The starting design was a 125-residue nanobody (VHH) with no reliably predicted position on its target, the ribosome maturation factor RimP from Actinomycetaceae. All structures and binding effects described here were computed, and none was measured.

Target sequence: MAHPARDARLEELLGPVVAREDLELDTVVRTRSGGTPLVRVTVDTPLVEGAGEQARVDSDTLAAVSRAVSAALDRADPIDGEYLLEVSTPGAERELTEPRHWKRQVGLPVRVKLRDGGHVSGRVRAADDVSATLETDGGTTTIEYANMKKARARVELGSKD

Starting nanobody: QVQLVETGGGLVQPGGSLRLSCTASGFTLNNYEMNWVRQAPGKGLEWLSGILAGKNVIYYADSVKGRFTISRDNAKNTLYLQMNSLQPDDTAVYFCAKLRPDIPGGDDLSGFDIWGQGTQVTVSS

In silico complex, binder last:
Amino acid sequence: MAHPARDARLEELLGPVVAREDLELDTVVRTRSGGTPLVRVTVDTPLVEGAGEQARVDSDTLAAVSRAVSAALDRADPIDGEYLLEVSTPGAERELTEPRHWKRQVGLPVRVKLRDGGHVSGRVRAADDVSATLETDGGTTTIEYANMKKARARVELGSKD
Amino acid sequence: QVQLVETGGGLVQPGGSLRLSCTASGFTLNNYEMNWVRQAPGKGLEWLSGILAGKNVIYYADSVKGRFTISRDNAKNTLYLQMNSLQPDDTAVYFCAKLRPDIPGGDDLSGFDIWGQGTQVTVSS
């Protein structure tokens, strides 16, 4: 499942720029904020499969990659007119649209809307390139990404300790 | 004499919104990287968001992405933080801070040379 507003050309341009900062480019989305064009660049630490909880991007690294991305866009000048550039990491309730998003979510809760209209919530037990296995109240279930309409990381509020 | 003054804090219920303002005197906001930082009770300082000098480039910490929006109004020499979907964990004193020239921004708070006095935000039922 691909993010519908993603800009593949800008992702190709910015992937190497982000990689030089020892980060992984997640997405580049072109949209609008009010009447102003917006380029939203999402970055994350490189996925380390099997490492459990993944490292987070600290603010110094966010500032550095933001400057690098801004400089690269200034040099290539691929967008007419003024725009706002936003650089961030995925939020706590990010949408899961690629196998690598699911692999990062192993051990963590998700909510899935199925293409048939059903919903599944649970904790990700495992994820590969084609499916994710969830532990739910009703037991373990495996769902192919192709059968998902929307999936989102979830903050588990009931475990405050 | 240079100064940053925050306003707009207050008491709000969980799920509510507030807009913080930070007005600069004695210098032009747009010439410097500006940041929002908060301090929750009994906790250290937490960097939230920054906006680059002279550019429409913003960046955010994980904890506030999607909920908070930094912006700048150069005509009023004022920095804003729009805060939505506030939760009790957002209770803190909120500061705006100016980064010294030639210092990268981020959570290394030693680079900020001018701080406001802060504005209290309290999120409780």
């Amino acid at each position: 499942m691909a993010h519908p507003a993603r800009d593949a050309r800008l992702e190709e341009l910015l992937g190497p720029v982000v990689a030089r900062e020892d980060l992984e480019l997640d997405t580049v989305v072109r949209t609008r904020s009010g009447g102003t064009p917006l380029v939203r660049v999402t970055v994350d630490t490189p996925l380390v499969e099997g490492a459990g909880e993944q490292a987070r991007v600290d603010s110094d690294t966010l500032a550095a990659v933001s400057r690098a991305v801004s400089a690269a866009l200034d040099r290539a000048d691929p967008i007419d007119g003024e725009y706002l550039l936003e650089v961030s990491t995925p939020g706590a309730e990010r949408e899961l649209t690629e196998p690598r998003h699911w692999k990062r979510q192993v051990g963590l809760p998700v909510r899935v809307k199925l293409r048939d209209g059903g919903h599944v919530s649970g904790r990700v037990r495992a994820a590969d390139d084609v499916s994710a296995t969830l532990e739910t109240d009703g037991g373990t279930t495996t769902i192919e990404y192709a059968n998902m309409k929307k999936a989102r990381a979830r903050v588990e509020l009931g475990s405050k300790d | 004499q240079v100064q940053l003054v925050e306003t707009g804090g207050g008491l709000v219920q969980p799920g509510g919104s507030l807009r913080l303002s930070c007005t600069a005197s004695g210098f032009t906001l747009n010439n410097y990287e500006m940041n929002w930082v908060r301090q929750a009770p009994g906790k250290g300082l937490e960097w939230l968001s920054g906006i680059l000098a002279g550019k429409n480039v913003i960046y955010y910490a994980d904890s506030v992405k999607g909920r908070f929006t930094i912006s700048r109004d150069n005509a009023k020499n004022t920095l804003y933080l729009q805060m939505n979907s506030l939760q009790p964990d957002d209770t803190a004193v909120y500061f705006c801070a100016k980064l010294r020239p030639d210092i990268p921004g981020g959570d290394d708070l030693s680079g900020f040379d001018i701080w406001g006095q802060g504005t209290q935000v309290t999120v409780s039922s």

Residues are numbered sequentially along each chain, without an antibody numbering scheme.

## Trial 1: I58E

The edit put a negative charge at the binder's Ile58, in CDR2, whose contacts were unknown for lack of a dependable pose. I58E rendered the binder less potent in predicted binding, and the start remained the running best. The variant could not be placed reliably either, so no contacts explained the loss.

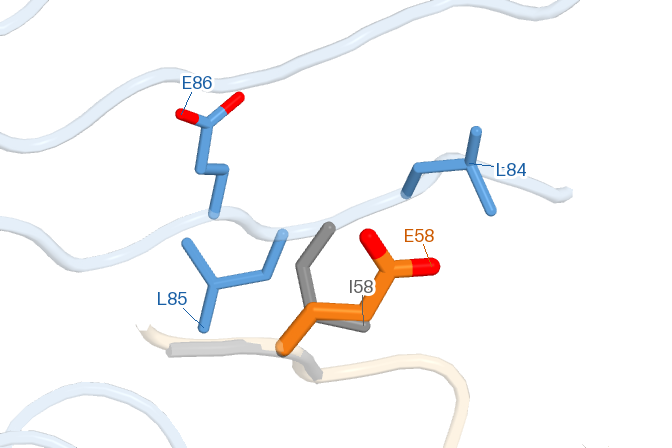
I58E near target Leu84, Leu85 and Glu86, with the old side chain gray, the new one orange and the target's residues blue. These views use one predicted model apiece and draw its polar contacts as dashes; the discussion ignores those that don't recur across predictions.

## Trial 2: I58A

The same isoleucine was cut back to alanine. The way I see it, I58A was a predicted gain for binding, and it became the running best. The binder now had a defined pose, with Ala58 forming backbone-to-backbone hydrogen bonds to target Leu85 and Val87, as neighbouring strands do in a β-sheet. A small side chain probably let the backbones meet more easily.

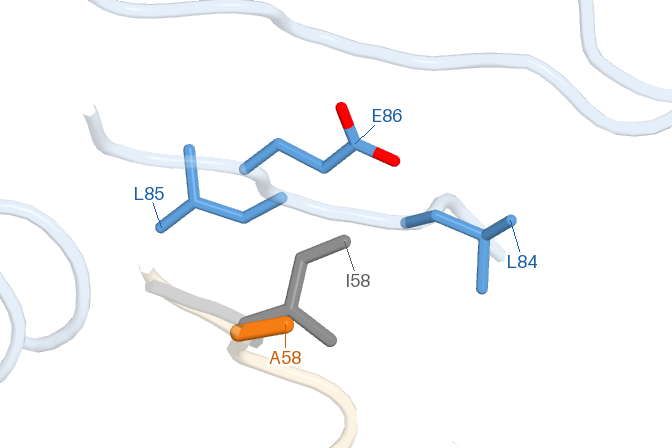
I58A beside target Leu84, Leu85 and Glu86.

## Trial 3: V57T

The binder's Val57, in CDR2, rested against target Leu85 and was changed to threonine. With V57T, predicted binding weakened sharply, so valine stayed. The variant had no trustworthy pose. Threonine has nearly valine's shape but trades a methyl for a hydroxyl, which suggested that polarity was costly beside the target's leucine.

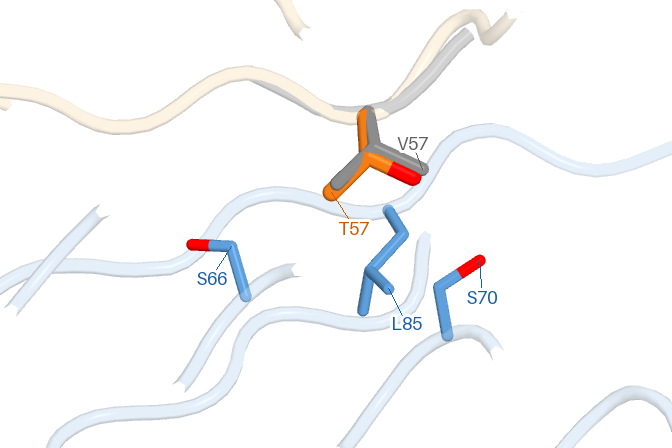
V57T laid onto the earlier design's pose, with target Ser66, Ser70 and Leu85.

## Trial 4: D107G

In the binder's CDR3, Asp107 only grazed target Asp60 and was replaced by glycine. Computationally, the binder carrying D107G bound favorably compared with the running best, and took its place. The Gly107 backbone hydrogen-bonded to target Ser59 and Asp60. Binder Val57 also reached target Ser66, and the backbone of binder Pro104 bonded to target Arg67. Less charge repulsion, or glycine's flexibility, may have let the loop settle against the helix.

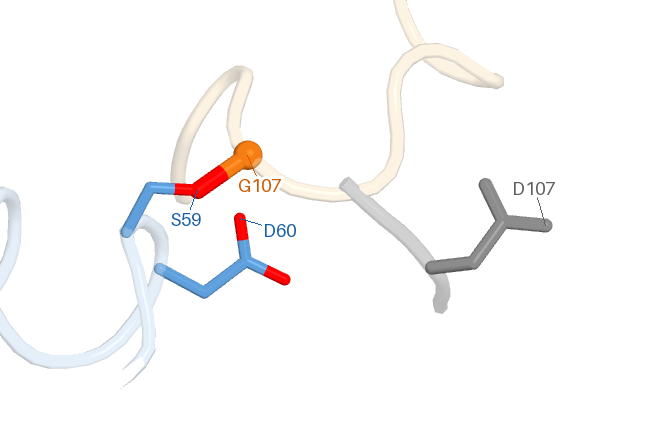
D107G with target Ser59 and Asp60, the old binder laid onto the new pose.

## Trial 5: Y59S

The binder's Tyr59, in CDR2, lay against target Ser59, Leu62 and Ala63 on the helix and Val87 on the strand. Serine kept a hydroxyl but removed the ring. Y59S rendered the binder far less potent in the prediction and was dropped. No dependable pose remained, probably because the ring had filled the space between helix and strand.

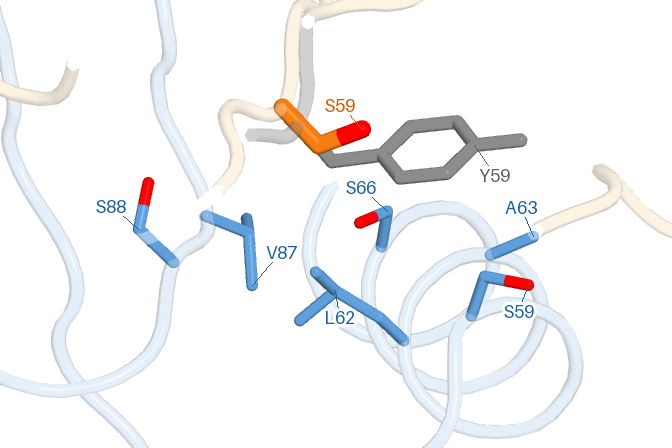
Y59S among target Ser59, Leu62, Ala63, Ser66, Val87 and Ser88.

## Trial 6: N56I

Isoleucine replaced the binder's Asn56, a CDR2 residue that touched target Leu84 and paired its backbone with that of Leu85. As I see it, N56I was a large loss for predicted binding, and asparagine stayed. Ile56 kept both interactions. Elsewhere, binder Trp47 lost target Leu62, binder Val57 moved from target Ser66 to Ser70, and binder Tyr59 gained target Ser66. The branched side chain may have shifted the interface, but the local contacts did not explain so large a loss.

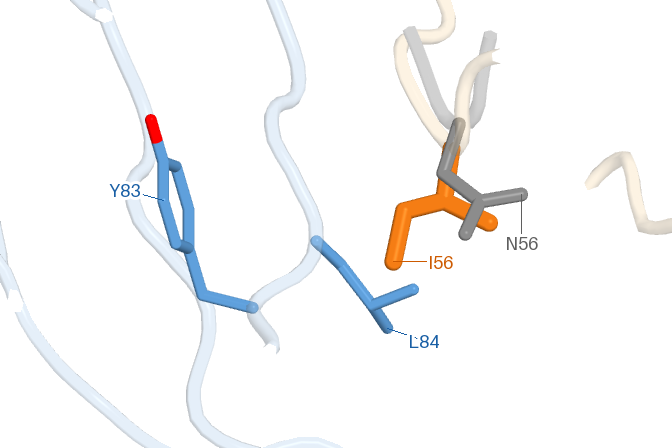
N56I next to target Tyr83 and Leu84.

## Trial 7: L52Q

The binder's Leu52, in CDR2, leaned on Ser66 and Arg67 of the target helix and was exchanged for glutamine. With L52Q, modelled binding weakened greatly, and the edit was set aside. The variant could not be placed with confidence. A polar amide was probably a poor substitute for leucine against the hydrocarbon portions of those residues.

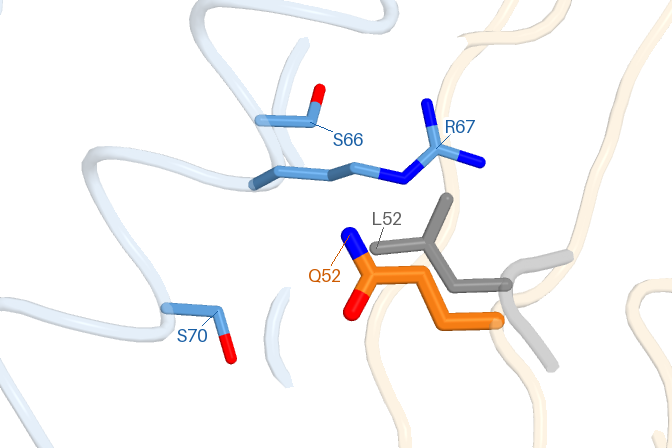
L52Q facing target Ser66, Arg67 and Ser70.

## Trial 8: L52D

The same leucine, against target Ser66 and Arg67, became a negatively charged aspartate. Computationally, the binder carrying L52D bound very unfavorably compared with the running best, which stood. No reliable pose emerged. Despite the nearby arginine, stripping water from a short carboxylate probably cost more than any charge pairing could repay.

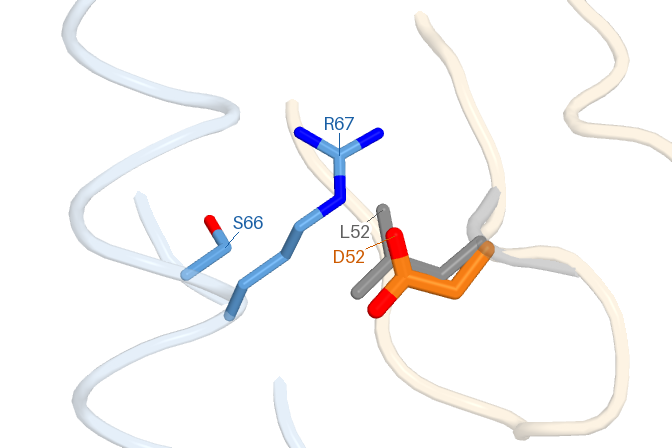
L52D laid onto the earlier design's pose, with target Ser66 and Arg67.

## Trial 9: G106S

The binder's Gly106, in CDR3, brushed target Ser59 and Asp60 and was changed to serine. G106S rendered the binder more potent in predicted binding and was carried forward. The Ser106 backbone hydrogen-bonded to target Asp60, although binder Gly107 lost its bond to target Ser59 and binder Val57 left target Ser66. This exchange did not clearly explain the gain, but a less flexible loop may have helped.

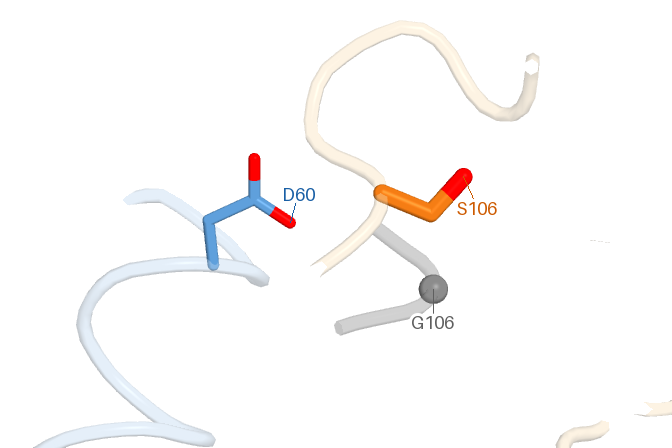
G106S beside target Asp60.

## Trial 10: L52Y

The binder's Leu52, now resting on target Arg67 alone, was enlarged to tyrosine. The way I see it, L52Y was a heavy predicted loss for binding, and leucine was retained. The pose became uncertain, perhaps because the ring crowded the helix. Together with glutamine and aspartate, this suggested a site suited to a nonpolar side chain of moderate size.

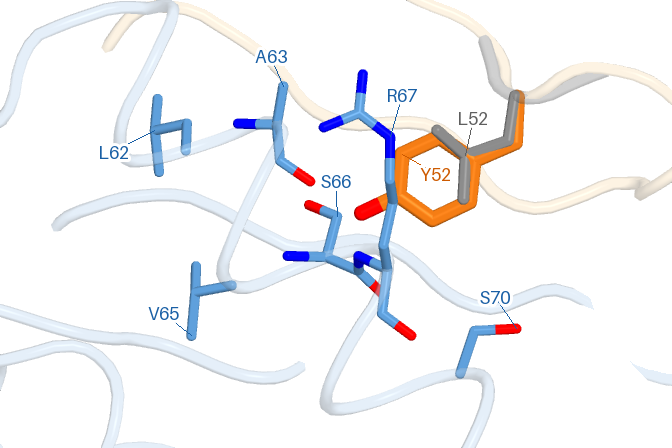
L52Y laid onto the earlier design's pose, with target Leu62, Ala63, Val65, Ser66, Arg67 and Ser70.

## Trial 11: Y59F/I103L/S106P

Three binder residues changed together. Tyr59 had touched target Leu62, Ala63, Ser66 and Val87, Ile103 in CDR3 had no lasting target contact, and the Ser106 backbone had bonded to target Asp60. With Y59F/I103L/S106P, predicted binding improved, and all three edits entered the running best.

Phe59 covered target Leu62, Ala63 and Val87, Leu103 still had no steady partner, and Pro106 sat against target Ser59. Binder Leu52 and Val57 regained target Ser66, and the backbone of binder Gly105 bonded to target Asp60, while binder Asp62 lost touch with target Gly91. Proline may have stiffened the loop in a useful shape, but this trial could not assign credit to any one edit.

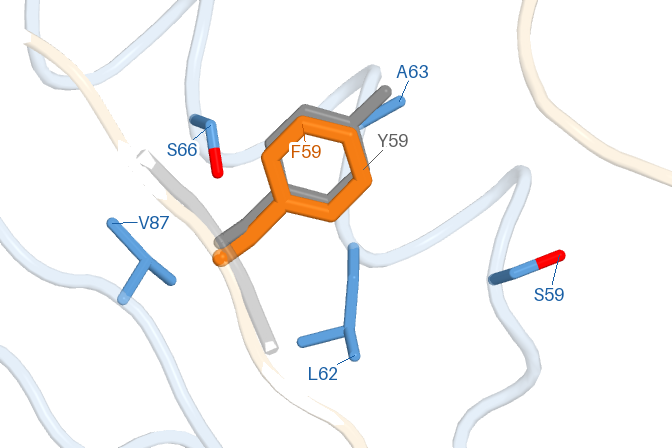
Y59F among target Ser59, Leu62, Ala63, Ser66 and Val87.

## Trial 12: N56I/V57M/G105N

These edits replaced binder Asn56, which met target Leu84 and the Leu85 backbone; binder Val57, which lay on target Ser66 and Leu85; and binder Gly105, whose backbone bonded to target Asp60. Computationally, the binder carrying all three bound far less favorably than the running best and was discarded. Its position on the target was unresolved. N56I had already been damaging alone and might have sufficed here, so the effects of the longer methionine and the added asparagine stayed unknown.

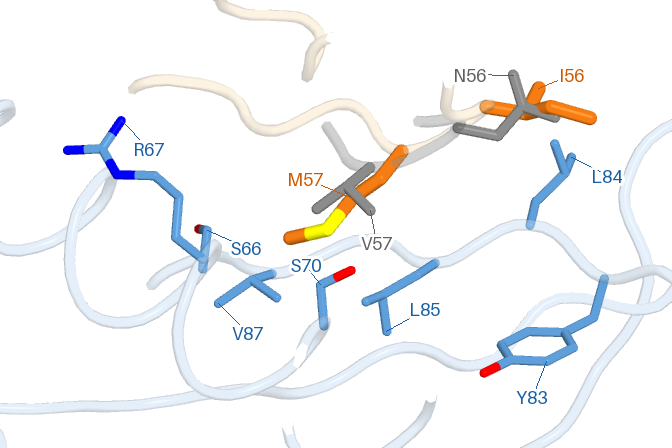
V57M and N56I with target Ser66, Arg67, Ser70, Tyr83, Leu84, Leu85 and Val87.

## Trial 13: V57T/F59W/G105R

Before these edits, binder Val57 touched target Ser66 and Leu85, binder Phe59 covered target Leu62, Ala63 and Val87, and binder Gly105 bonded to target Asp60. V57T/F59W/G105R rendered the binder much less potent in modelled binding, and none of the edits was kept.

Thr57 added packing and a hydrogen bond with target Ser70, and Trp59 added target Ser66, but Arg105 scarcely reached target Asp60. Binder Leu52, Pro104 and Pro106 lost their interactions with target Ser66, Arg67 and Ser59, respectively. Arginine may have unsettled CDR3, although V57T had been costly by itself and the blame could not be divided.

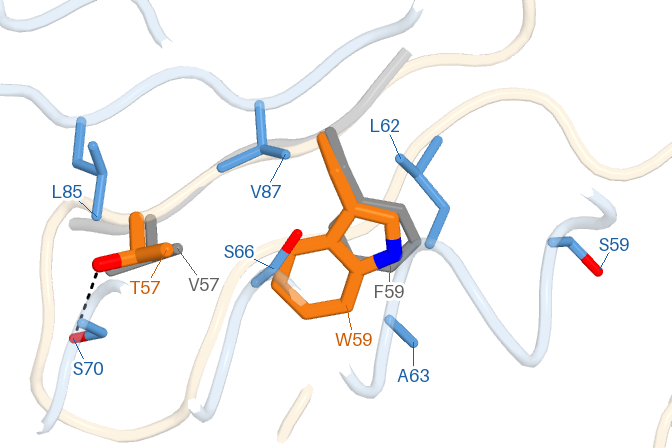
F59W and V57T with target Ser59, Leu62, Ala63, Ser66, Ser70, Leu85 and Val87.

## Trial 14: F59W

The binder's Phe59, on target Leu62, Ala63 and Val87, became tryptophan with no accompanying edit. To my eye, F59W was a loss for predicted binding, and phenylalanine stayed. Trp59 kept those contacts and added target Ser66, while binder Val57 gained target Ser70. However, binder Leu52 left target Ser66, and binder Gly105 and Gly107 lost their respective bonds to target Asp60 and Ser59. The larger ring appeared to make room at its neighbours' expense.

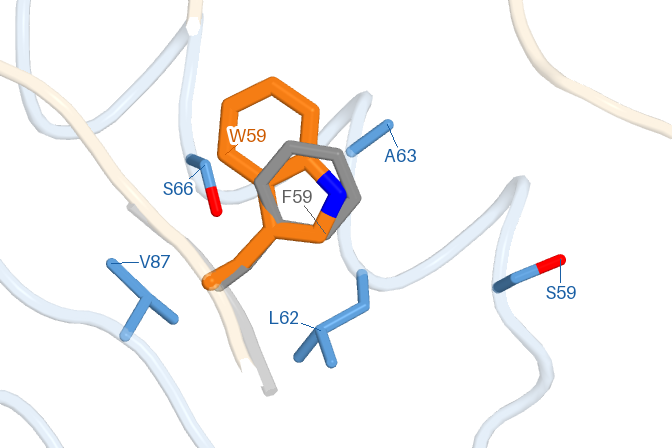
F59W among target Ser59, Leu62, Ala63, Ser66 and Val87.

## Trial 15: F59Y

This edit returned a hydroxyl to the binder's Phe59, the ring lying on target Leu62, Ala63 and Val87. With F59Y, predicted binding held steady, and the running best was unchanged. Tyrosine touched the same residues, so the hydroxyl seemed to matter little. By inference, the gain in trial 11 owed more to its CDR3 edits.

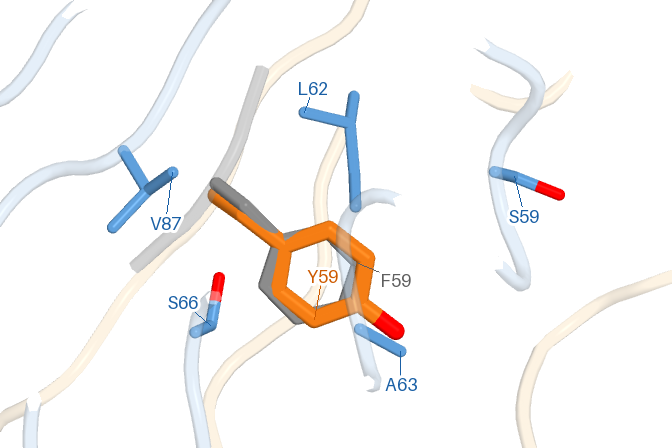
F59Y with target Ser59, Leu62, Ala63, Ser66 and Val87.

## Trial 16: F59D

Aspartate replaced the binder's Phe59 over the same target patch of Leu62, Ala63 and Val87. Computationally, the binder carrying F59D bound very unfavorably compared with the running best and was not kept. It had no credible pose. As with serine, losing the ring probably left the nonpolar patch uncovered, this time with a charge beside it.

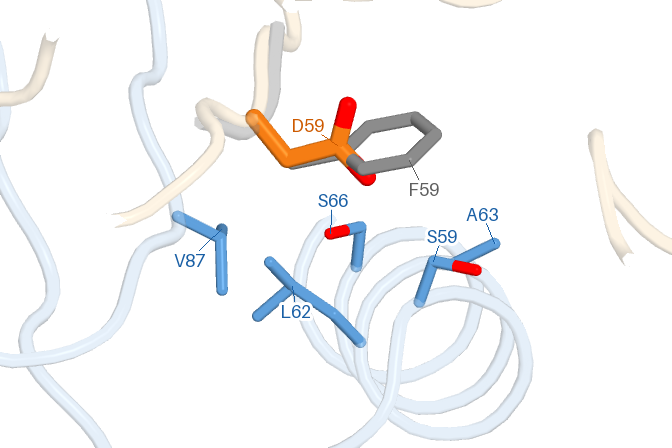
F59D near target Ser59, Leu62, Ala63, Ser66 and Val87.

## Trial 17: E33W/A58I/G107E

One edit fell in each of the binder's CDRs. Glu33 had formed a salt bridge with target Arg67, Ala58 had paired with the backbone of target Leu85 and Val87, and the Gly107 backbone had bonded to target Ser59 and Asp60. The way I see it, E33W/A58I/G107E was a large predicted loss for binding, and the running best stood.

Trp33 lay on target Ala63 and Arg67 without the salt bridge. Ile58 kept the strand pairing and touched target Leu84 and Glu86, while Glu107 kept only the bond to target Asp60. Binder Phe59, Asp62 and Lys65 gained interactions with target Ser66, Ala92 and Thr42, respectively, but binder Leu52 and Val57 came away from the helix. Lost charge pairing, bulk at the strand and an acid near target Asp60 could each have contributed.

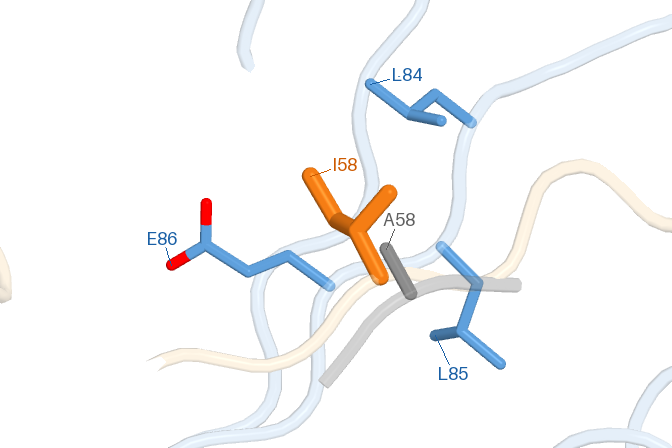
A58I beside target Leu84, Leu85 and Glu86.

## The best design and what the target wants

The design from trial 11 ranked best overall, with a confidently modelled interface and far better predicted binding than the start. It differed from the start by I58A/Y59F/I103L/G106P/D107G.

Its sequence: QVQLVETGGGLVQPGGSLRLSCTASGFTLNNYEMNWVRQAPGKGLEWLSGILAGKNVAFYADSVKGRFTISRDNAKNTLYLQMNSLQPDDTAVYFCAKLRPDLPGPGDLSGFDIWGQGTQVTVSS

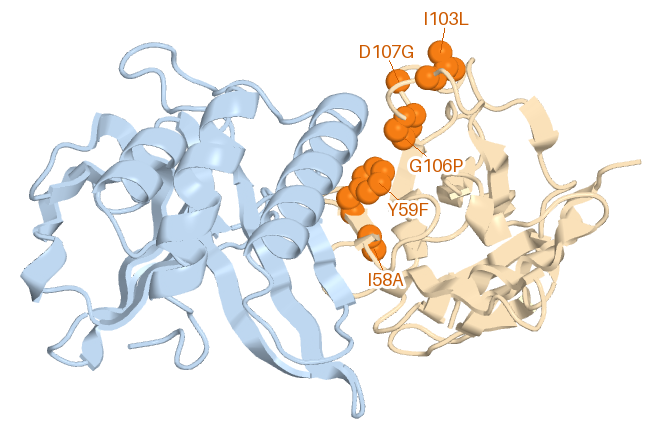
The whole final complex, with the target pale blue, the binder pale orange and the side chains that differ from the start as orange spheres.

The predictions favored a binder that paired with the target's strand while covering the adjacent helix. Binder Asn56, Ala58 and Tyr60 supplied the backbone pairing along target Leu85 and Val87. Around this core, binder Glu33 and Lys55 formed salt bridges with target Arg67 and Asp74, respectively. In the binder's framework, Trp47 rested on target Ser59 and Leu62, while Asp62 and Lys65 hydrogen-bonded to target Thr89. These surrounding residues were never edited singly.

In the binder's CDR2, the predictions favored medium-sized nonpolar side chains at 52 and 57 (leucine and valine), asparagine at 56, a small alanine at 58, and phenylalanine or tyrosine at 59. In CDR3, they favored a glycine- and proline-rich stretch from 104 to 107 that offered its backbone to target Ser59, Asp60 and Arg67. They disfavored polar or bulky replacements at binder position 52, isoleucine at 56, threonine at 57, removing or enlarging the ring at 59, and acids at 58 or 107. Added contacts did not improve predicted binding when bulkier residues also cost the binder its existing contacts with the helix.